# A Nanobody Against a DUF3006 Family Protein from *Natronomonas*

Target, DUF3006 family protein from *Natronomonas*: MTLLSGSAVAADAGDTAVVDQVGEEYALIFVEEGGQQEGRLVETTELPEEGRHANAVLREVDGEWTYDEAETERRYEAAQSRFDELSEDL

Starting binder, a nanobody numbered sequentially from its first residue: QVQLQESGGGLVQAGGSLKLSCTASGLTFSLYIMGWFRQIARKKREFVASIGPGGTRINYLDSVKGRFIISRDDAKNTLYLQMNSLKPEDTAVYYCAAVRVPGGPGSGPNLEYWGQGTQVTVSS

Predicted starting complex, target first:
Amino acid sequence: MTLLSGSAVAADAGDTAVVDQVGEEYALIFVEEGGQQEGRLVETTELPEEGRHANAVLREVDGEWTYDEAETERRYEAAQSRFDELSEDL
Amino acid sequence: QVQLQESGGGLVQAGGSLKLSCTASGLTFSLYIMGWFRQIARKKREFVASIGPGGTRINYLDSVKGRFIISRDDAKNTLYLQMNSLKPEDTAVYYCAAVRVPGGPGSGPNLEYWGQGTQVTVSS
Repeated sequence: MTLLSGSAVAADAGDTAVVDQVGEEYALIFVEEGGQQEGRLVETTELPEEGRHANAVLREVDGEWTYDEAETERRYEAAQSRFDELSEDL
Repeated sequence: QVQLQESGGGLVQAGGSLKLSCTASGLTFSLYIMGWFRQIARKKREFVASIGPGGTRINYLDSVKGRFIISRDDAKNTLYLQMNSLKPEDTAVYYCAAVRVPGGPGSGPNLEYWGQGTQVTVSS
């Protein structure tokens, strides 16, 4: 059976993680597995440089974390849209 | 429990300046988009400024651009609003708000938090 998605080559990029905090030597990320999140401390240099910030979305590809810019931006846009909606609450 | 506490409001003459602060506790400050809103009397609360994690993605209400400067110090869990060249129409209760990016670490059902507000009164 194809691996979950059936897309070309590693199309289901294994785990997804979200960056919590980034320190000088270590970062705290949360790995999503089956709808749950598990905190994991990793060396900061193991993260793609573009993803070394809070809320960065990471995808695991071939044992390495890669930065998912599109999903990161999508989530930020959703949060920013929430600010716009708050102006209408009163 | 999450608390956002504003300070720095007061009475000031038109043309003057004030700096508002908002100190956060009970949340991981660096994960939140932070912002300021204001409410004039019984009108709708209006957006004033927002700033994303790490000090990026800054946005302003058009009428305050060039006069107000939003900033954050994540080490102190504090959001700021430097208000310059104040006008009587800036008179309002100013509120600090924190909004969670969806799907972030440890997200719960609450996506936003509010402070209690601080009064800014600009006399003509």

Every structure and every change in binding described here was computed by a model; none was measured.

## 1. I33→V, R100→V and P105→W

The first candidate made three swaps in the starting binder, I33→V in the first binding loop (CDR1) and R100→V and P105→W in the third (CDR3), and was predicted to be severely harmful. In the starting model, the binder's I33 lay against Y76, A79 and F83 of the target, and P105 against V18, D20 and F30, while R100 only grazed A79. With the swaps, the model no longer gave a trustworthy placement. Tryptophan is much larger than proline, so crowding at 105 is a possible reason, but the three swaps were not separated. The starting binder remained the current lead.

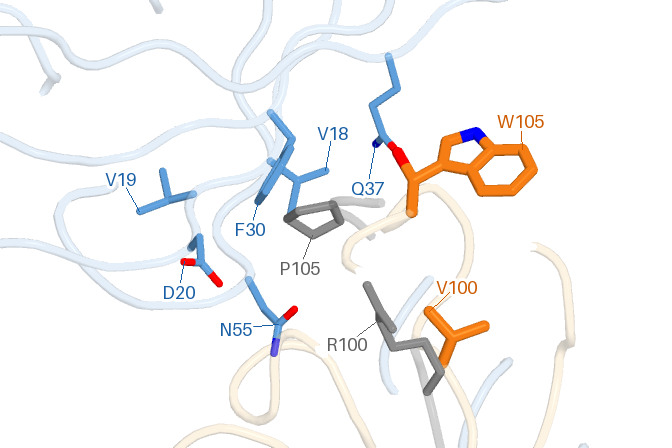
Close-up of R100→V and P105→W, with the binder's old side chains in gray, its new ones in orange, and target residues including V18, D20, F30 and N55 in blue. Throughout, dashed lines are the polar contacts of just the one model drawn; the text goes by what most predictions agree on, which may be fewer bonds.

## 2. R57→G

The next candidate carried one swap, R57→G in the second binding loop (CDR2), and the modelled interface deteriorated. The binder's R57 had formed a salt bridge with the target's E73 and lain along Y76. Glycine, with no side chain, kept only slight contact with Y76 and Q80. The binder's P102 also lost its contact with the target's R75. The likely reason is the loss of a positive charge facing a negative one. The lead kept R57.

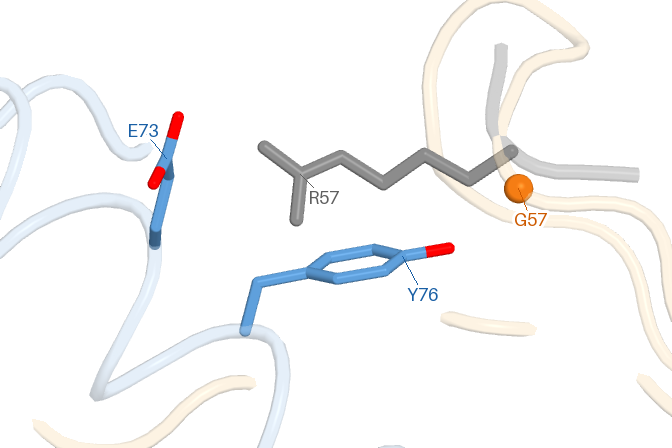
Close-up of R57→G beside the target's E73 and Y76.

## 3. L31→N

Here a single CDR1 swap, L31→N, was predicted to be harmless, leaving binding about where it was. The binder's leucine had rested on the target's D20, while its backbone hydrogen-bonded to N55. Asparagine gave up the contact with D20 but made a side-chain hydrogen bond to N55. Nearby, the binder's S30 gained a backbone hydrogen bond to N55; farther off, F47 and G103 lost theirs to S87 and R75. A polar side chain may simply have traded one modest interaction for another. The swap was not carried forward.

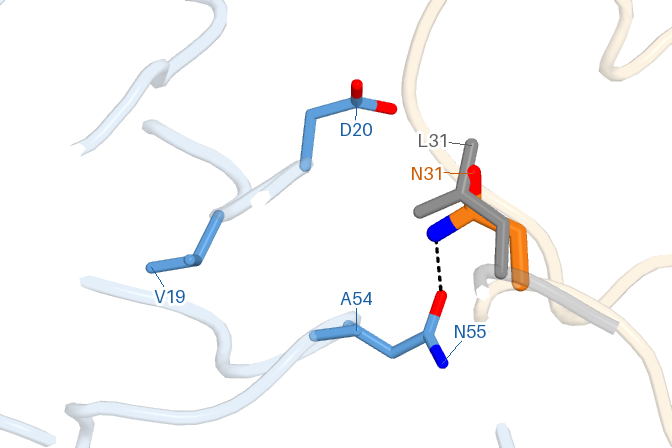
Close-up of L31→N near the target's D20, A54 and N55.

## 4. T28→S, G35→L and V99→I

This candidate combined T28→S and G35→L in CDR1 with V99→I in CDR3, and the modelled interface deteriorated drastically. Before the change, the binder's V99 sat among A79, R82 and F83 of the target; T28 and G35 made only marginal contacts, with D20 and Q21 and with F83 respectively. Afterwards no placement could be trusted. Leucine adds considerable bulk where glycine had none, which may have disturbed the surroundings, but the blame cannot be divided among the three. The lead was unchanged.

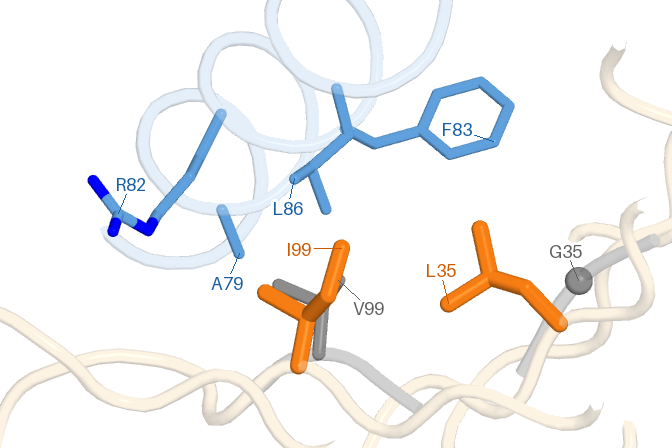
Close-up of G35→L and V99→I with the target's A79, R82, F83 and L86.

## 5. P53→S, R57→G and P102→V

Two CDR2 swaps, P53→S and R57→G, were joined by P102→V in CDR3, and the candidate was predicted to be very harmful. In the lead, the binder's P53 lightly touched N55 and Y76 of the target, R57 held its salt bridge with E73, and P102 lay against R75, A78 and A79. The new model offered no reliable arrangement to replace these. Losing the charge at 57 probably contributed, since R57→G was harmful alone, but the larger drop cannot be assigned to either partner. The lead stayed in place.

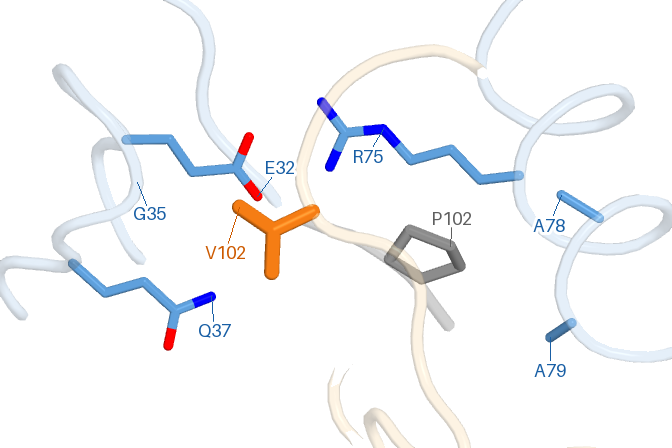
Close-up of P102→V near the target's R75, A78 and A79.

## 6. P102→I

With P102→I as its only swap, this candidate was also predicted to be severely harmful. The binder's proline had rested against the target's R75, A78 and A79; with isoleucine, the model lost its confidence in how the two proteins meet. One swap in CDR3 was therefore enough to upset the prediction. Without a dependable model of the new interface, the contacts cannot say why. P102 was retained.

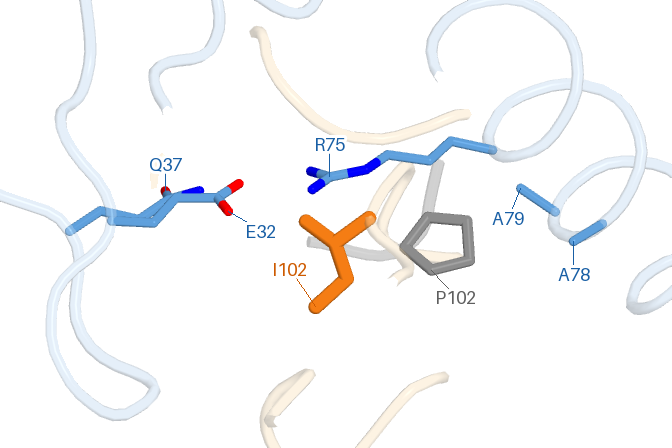
Close-up of P102→I beside the target's R75, A78 and A79.

## 7. P102→M

Methionine came next at the same position, P102→M, and the modelled interface deteriorated, though less steeply than with isoleucine. The binder's new side chain kept only a faint contact with the target's R75 and lost A78 and A79. Neighbours in CDR3 suffered too: G103 lost its backbone hydrogen bond to R75, and P105 no longer lay against V18 and D20. V101 gained a contact with A79, evidently not enough to compensate. A nonpolar side chain has little to offer a charged arginine, which may be part of the reason. The lead was not replaced.

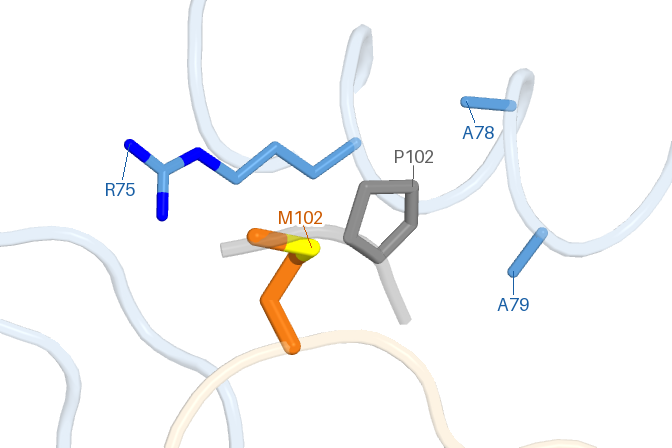
Close-up of P102→M by the target's R75, A78 and A79.

## 8. G103→S

One residue along CDR3, the swap G103→S was predicted to be harmful. The binder's G103 had used its backbone to hydrogen-bond to the target's R75. Once serine was introduced, the model gave no dependable position from which to judge whether that bond survived. Serine does add a side chain where there was none, so a loss of room or flexibility is conceivable, but the contacts do not establish it. Glycine stayed in the lead.

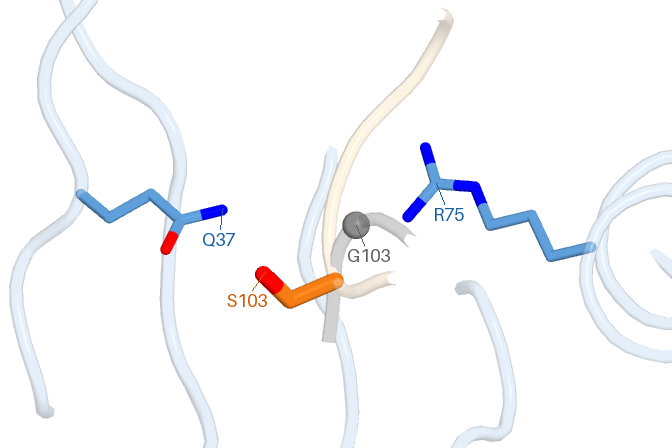
Close-up of G103→S near the target's Q37 and R75.

## 9. V99→L

The swap V99→L, in CDR3, was predicted to be harmful even though leucine touched the same target residues as valine: A79, R82 and F83. The differences lay around it. The binder's I33 lost its contact with A79 and F37 lost L86, while A97 gained one with F83. Leucine is larger than valine, and a plausible inference is that the extra bulk pushed neighbouring residues out of their preferred places. The lead kept valine.

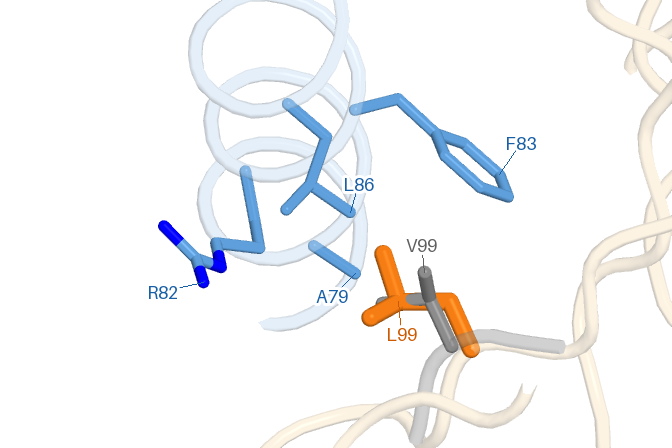
Close-up of V99→L among the target's A79, R82, F83 and L86.

## 10. P53→N

A CDR2 swap, P53→N, was predicted to be helpful, and this candidate became the current lead. The binder's proline had only brushed N55 and Y76 of the target. Asparagine lay against A54, hydrogen-bonded to that residue's backbone, and formed another hydrogen bond to Y76. Some contacts were lost elsewhere, including the backbone hydrogen bonds from the binder's F47 to S87 and from G103 to R75. The probable benefit is a polar side chain able to form hydrogen bonds that proline's cannot.

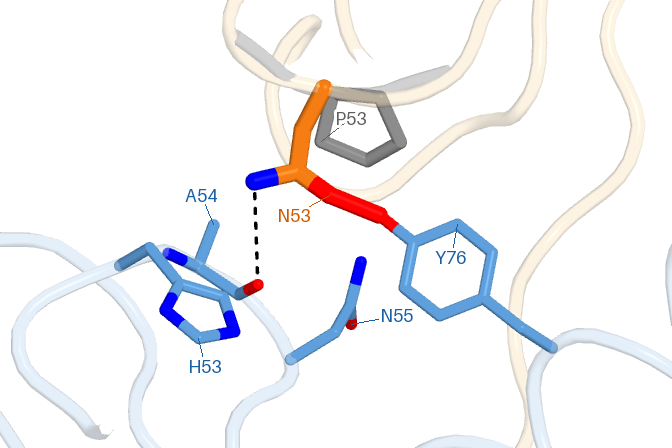
Close-up of P53→N with the target's A54, N55 and Y76.

## 11. L31→N, V101→I and P102→Q

Built on the lead with N53, this candidate added L31→N in CDR1 and V101→I and P102→Q in CDR3, and the modelled interface deteriorated. The binder's N31 made only weak contacts with D20, A54 and N55 of the target. I101 kept valine's contacts with N55, R75 and Y76 and added A79, while Q102 still lay against R75. The unchanged N53, however, lost its hydrogen bond to Y76. That loss may have mattered, but three swaps at once leave the cause open. The lead with N53 stood.

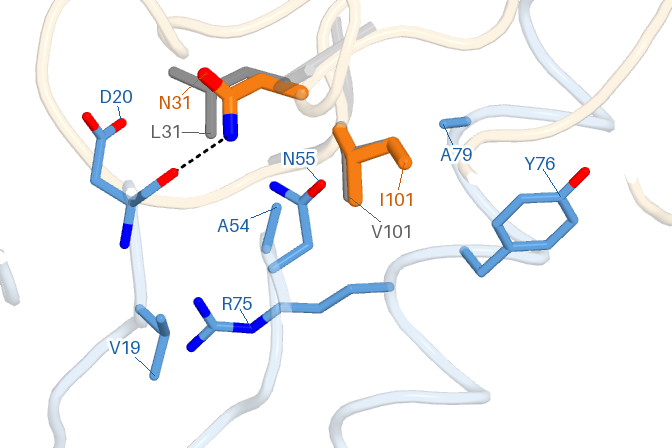
Close-up of L31→N and V101→I near the target's D20, N55, R75, Y76 and A79.

## 12. L31→N, P102→Q and G103→P

Another set of three, L31→N, P102→Q and G103→P, was predicted to be harmless overall. The binder's N31 hydrogen-bonded to the backbone of the target's D20. Q102 hydrogen-bonded to R75 and to the backbone of N55, and also touched V18. P103 made only faint contacts, as G103 had. Against these gains, the binder's E112 lost its salt bridge with R82, although R100 formed one with D20. New polar contacts may have been offset by losses elsewhere. The lead did not change.

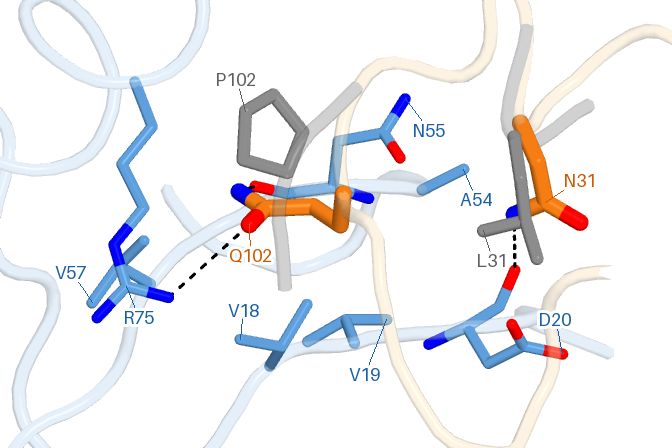
Close-up of L31→N and P102→Q by the target's V18, D20, N55 and R75.

## 13. V101→I, G103→P and E112→G

Three CDR3 swaps, V101→I, G103→P and E112→G, gave a candidate predicted to be harmful. The binder's I101 kept N55 and Y76 of the target and gained A79, but lost R75. P103 remained a marginal contact. G112 could not replace glutamate's salt bridge with R82 and only skimmed L86. Elsewhere, N53 lost its hydrogen bond to Y76 and P105 its contact with F30. The missing negative charge at 112 is one possible contributor among several. The lead was kept.

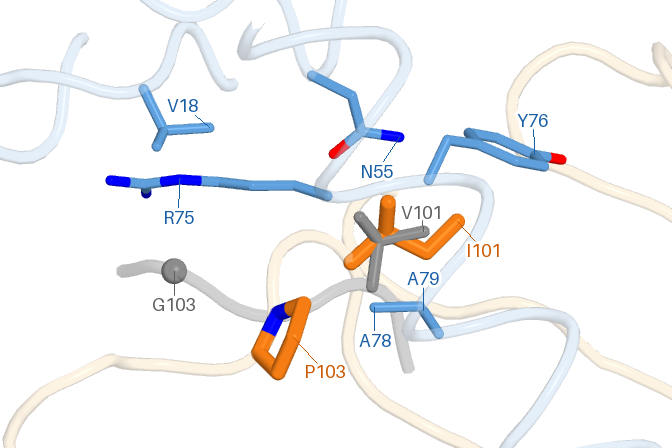
Close-up of V101→I and G103→P near the target's N55, R75, Y76 and A79.

## 14. M34→I, G52→N and E112→N

Swaps in all three binding loops, M34→I, G52→N and E112→N, made a candidate predicted to be severely harmful. In the lead, the binder's E112 paired with the target's R82 and lay against L86, whereas M34 and G52 barely reached F83 and Y76. The model found no convincing placement for the new combination. Asparagine carries no charge to pair with R82, but that alone need not explain so large a drop. The lead was left as it was.

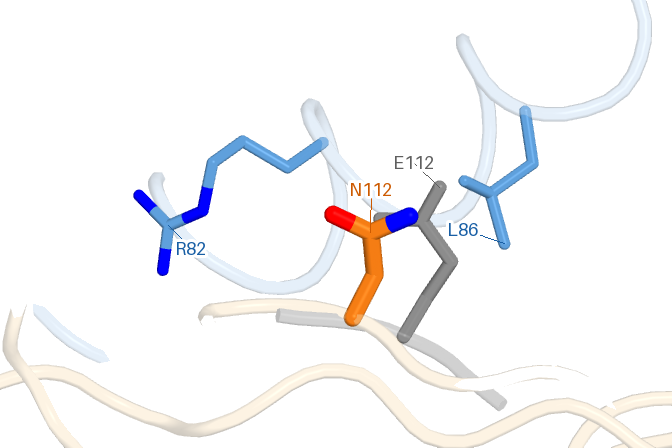
Close-up of E112→N beside the target's R82 and L86.

## 15. L31→N, N53→P and V101→I

This candidate paired L31→N and V101→I with N53→P, which restored the starting proline, and the modelled interface improved. It became the current lead. The binder's N31 hydrogen-bonded to the target's N55, and S30 added a backbone hydrogen bond to the same residue. I101 kept contact with N55, R75 and Y76. P53 gave up asparagine's hydrogen bonds to Y76 and the backbone of A54, so the improvement must have come from elsewhere; the contacts do not show which swap mattered most.

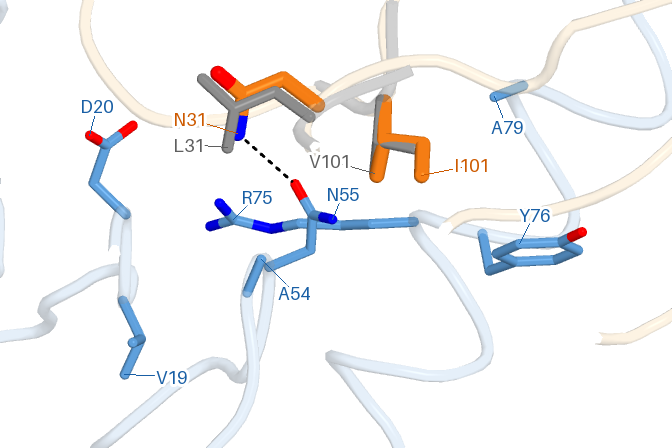
Close-up of L31→N and V101→I by the target's D20, N55, R75 and Y76.

## 16. P102→Q

Tried alone on the new lead, P102→Q was predicted to be harmless. The binder's glutamine still lay against the target's R75 and gained a hydrogen bond to R74. Being polar, it probably suits this arginine-rich patch better than methionine or isoleucine did, though it brought no clear gain over proline. This candidate differed from that of trial 11 only in having P53 rather than N53, and it was predicted to be the better of the two. The lead kept P102.

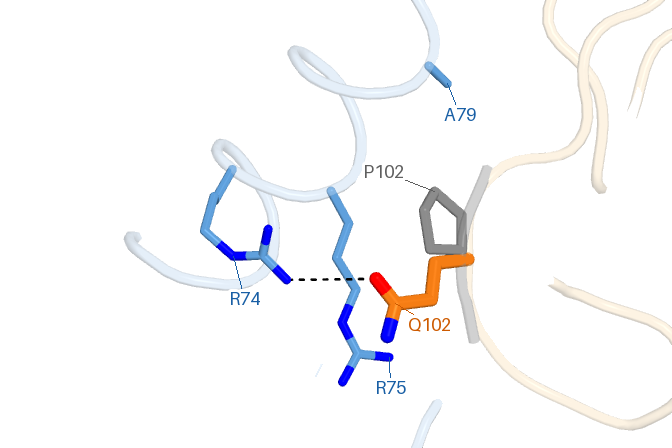
Close-up of P102→Q near the target's R74, R75 and A79.

## 17. N31→R, P102→Q and E112→G

Three swaps on the current lead, N31→R, P102→Q and E112→G, were together predicted to be helpful, and the candidate became the new lead. The binder's R31 formed a salt bridge with the target's D20 while keeping a hydrogen bond to N55. Q102 again bonded to R74 and lay against R75. G112 lost glutamate's salt bridge with R82, but the binder's V99 gained a contact with L86. The new pairing of opposite charges at D20 is a likely contributor. Since P102→Q had been harmless alone, the gain probably owes more to the other swaps, though neither was isolated.

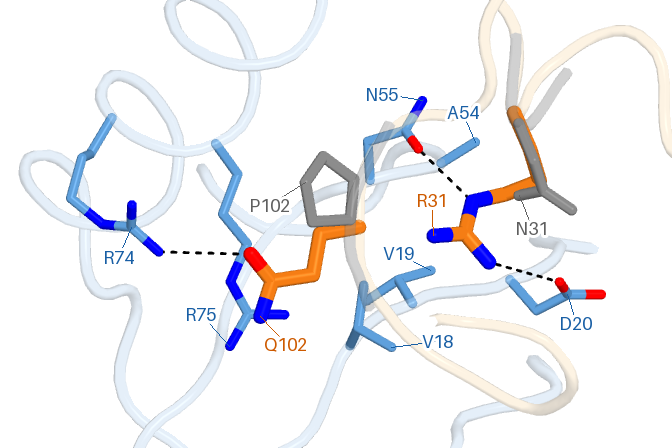
Close-up of N31→R and P102→Q near the target's D20, N55, R74 and R75.

## 18. A98→V

The swap A98→V, in CDR3, was predicted to be harmful. Alanine and valine alike made only slight contact with the target's F83, so the direct contact explains little. The losses were elsewhere in the binder: T28 no longer touched Q21, Q102 no longer touched R75, and G104 lost its backbone hydrogen bond to Q37. Valine's greater size may have shifted the loop. The lead kept alanine.

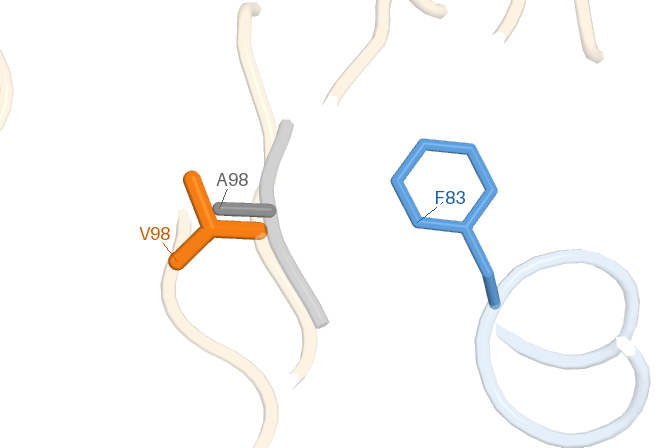
Close-up of A98→V beside the target's F83.

## The final design

The best design was the candidate from trial 17. It differs from the starting binder by L31→R, V101→I, P102→Q and E112→G, and its predicted binding is far better than the start's.

Final binder: QVQLQESGGGLVQAGGSLKLSCTASGLTFSRYIMGWFRQIARKKREFVASIGPGGTRINYLDSVKGRFIISRDDAKNTLYLQMNSLKPEDTAVYYCAAVRIQGGPGSGPNLGYWGQGTQVTVSS

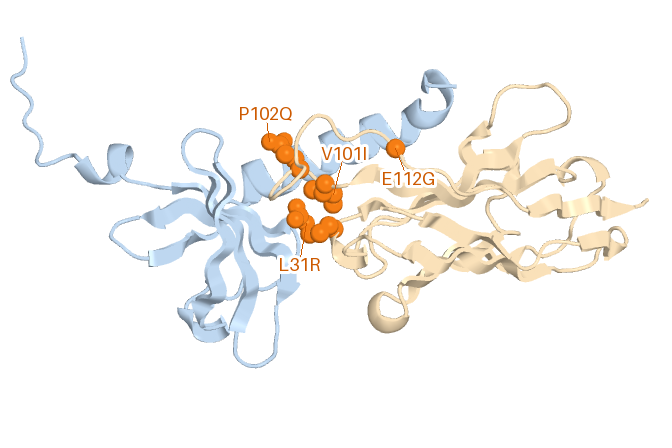
The whole final complex, with the target in pale blue, the binder in pale orange, and the side chains that differ from the start as orange spheres.

## What this target wants from a binder

The predictions favor a compact nonpolar core flanked by well-placed charges. In the final model, the binder's I33, F37, V99 and I101 cover the target's Y76, A79, F83 and L86. Position 99 favors valine: leucine was harmful alone, and isoleucine appeared in a candidate that failed badly. Alanine is favored at 98. Isoleucine at 101 is acceptable in the best design, but it also appeared in weaker combinations, so its own value is unsettled.

Around that core, charge should match charge. Arginine at 57, facing the target's E73, has the clearest support, because removing it alone was harmful. Arginine at 31, facing D20, looks promising but was tested only in company; asparagine there was harmless alone. At 102, beside R74 and R75, proline or glutamine is favored, while isoleucine and methionine are best avoided, and valine is suspect.

Some positions depend on their surroundings. Asparagine at 53 helped the starting binder, yet proline was favored once 31, 101 and 102 had changed. Glutamate at 112 can pair with R82, but the best design does without it. Glycine at 103 is the safer choice: serine was harmful, and proline gave mixed results in combinations. More generally, the predictions caution against adding bulk to CDR3 where the existing fit is already close, and against judging a swap only by the contacts it makes itself.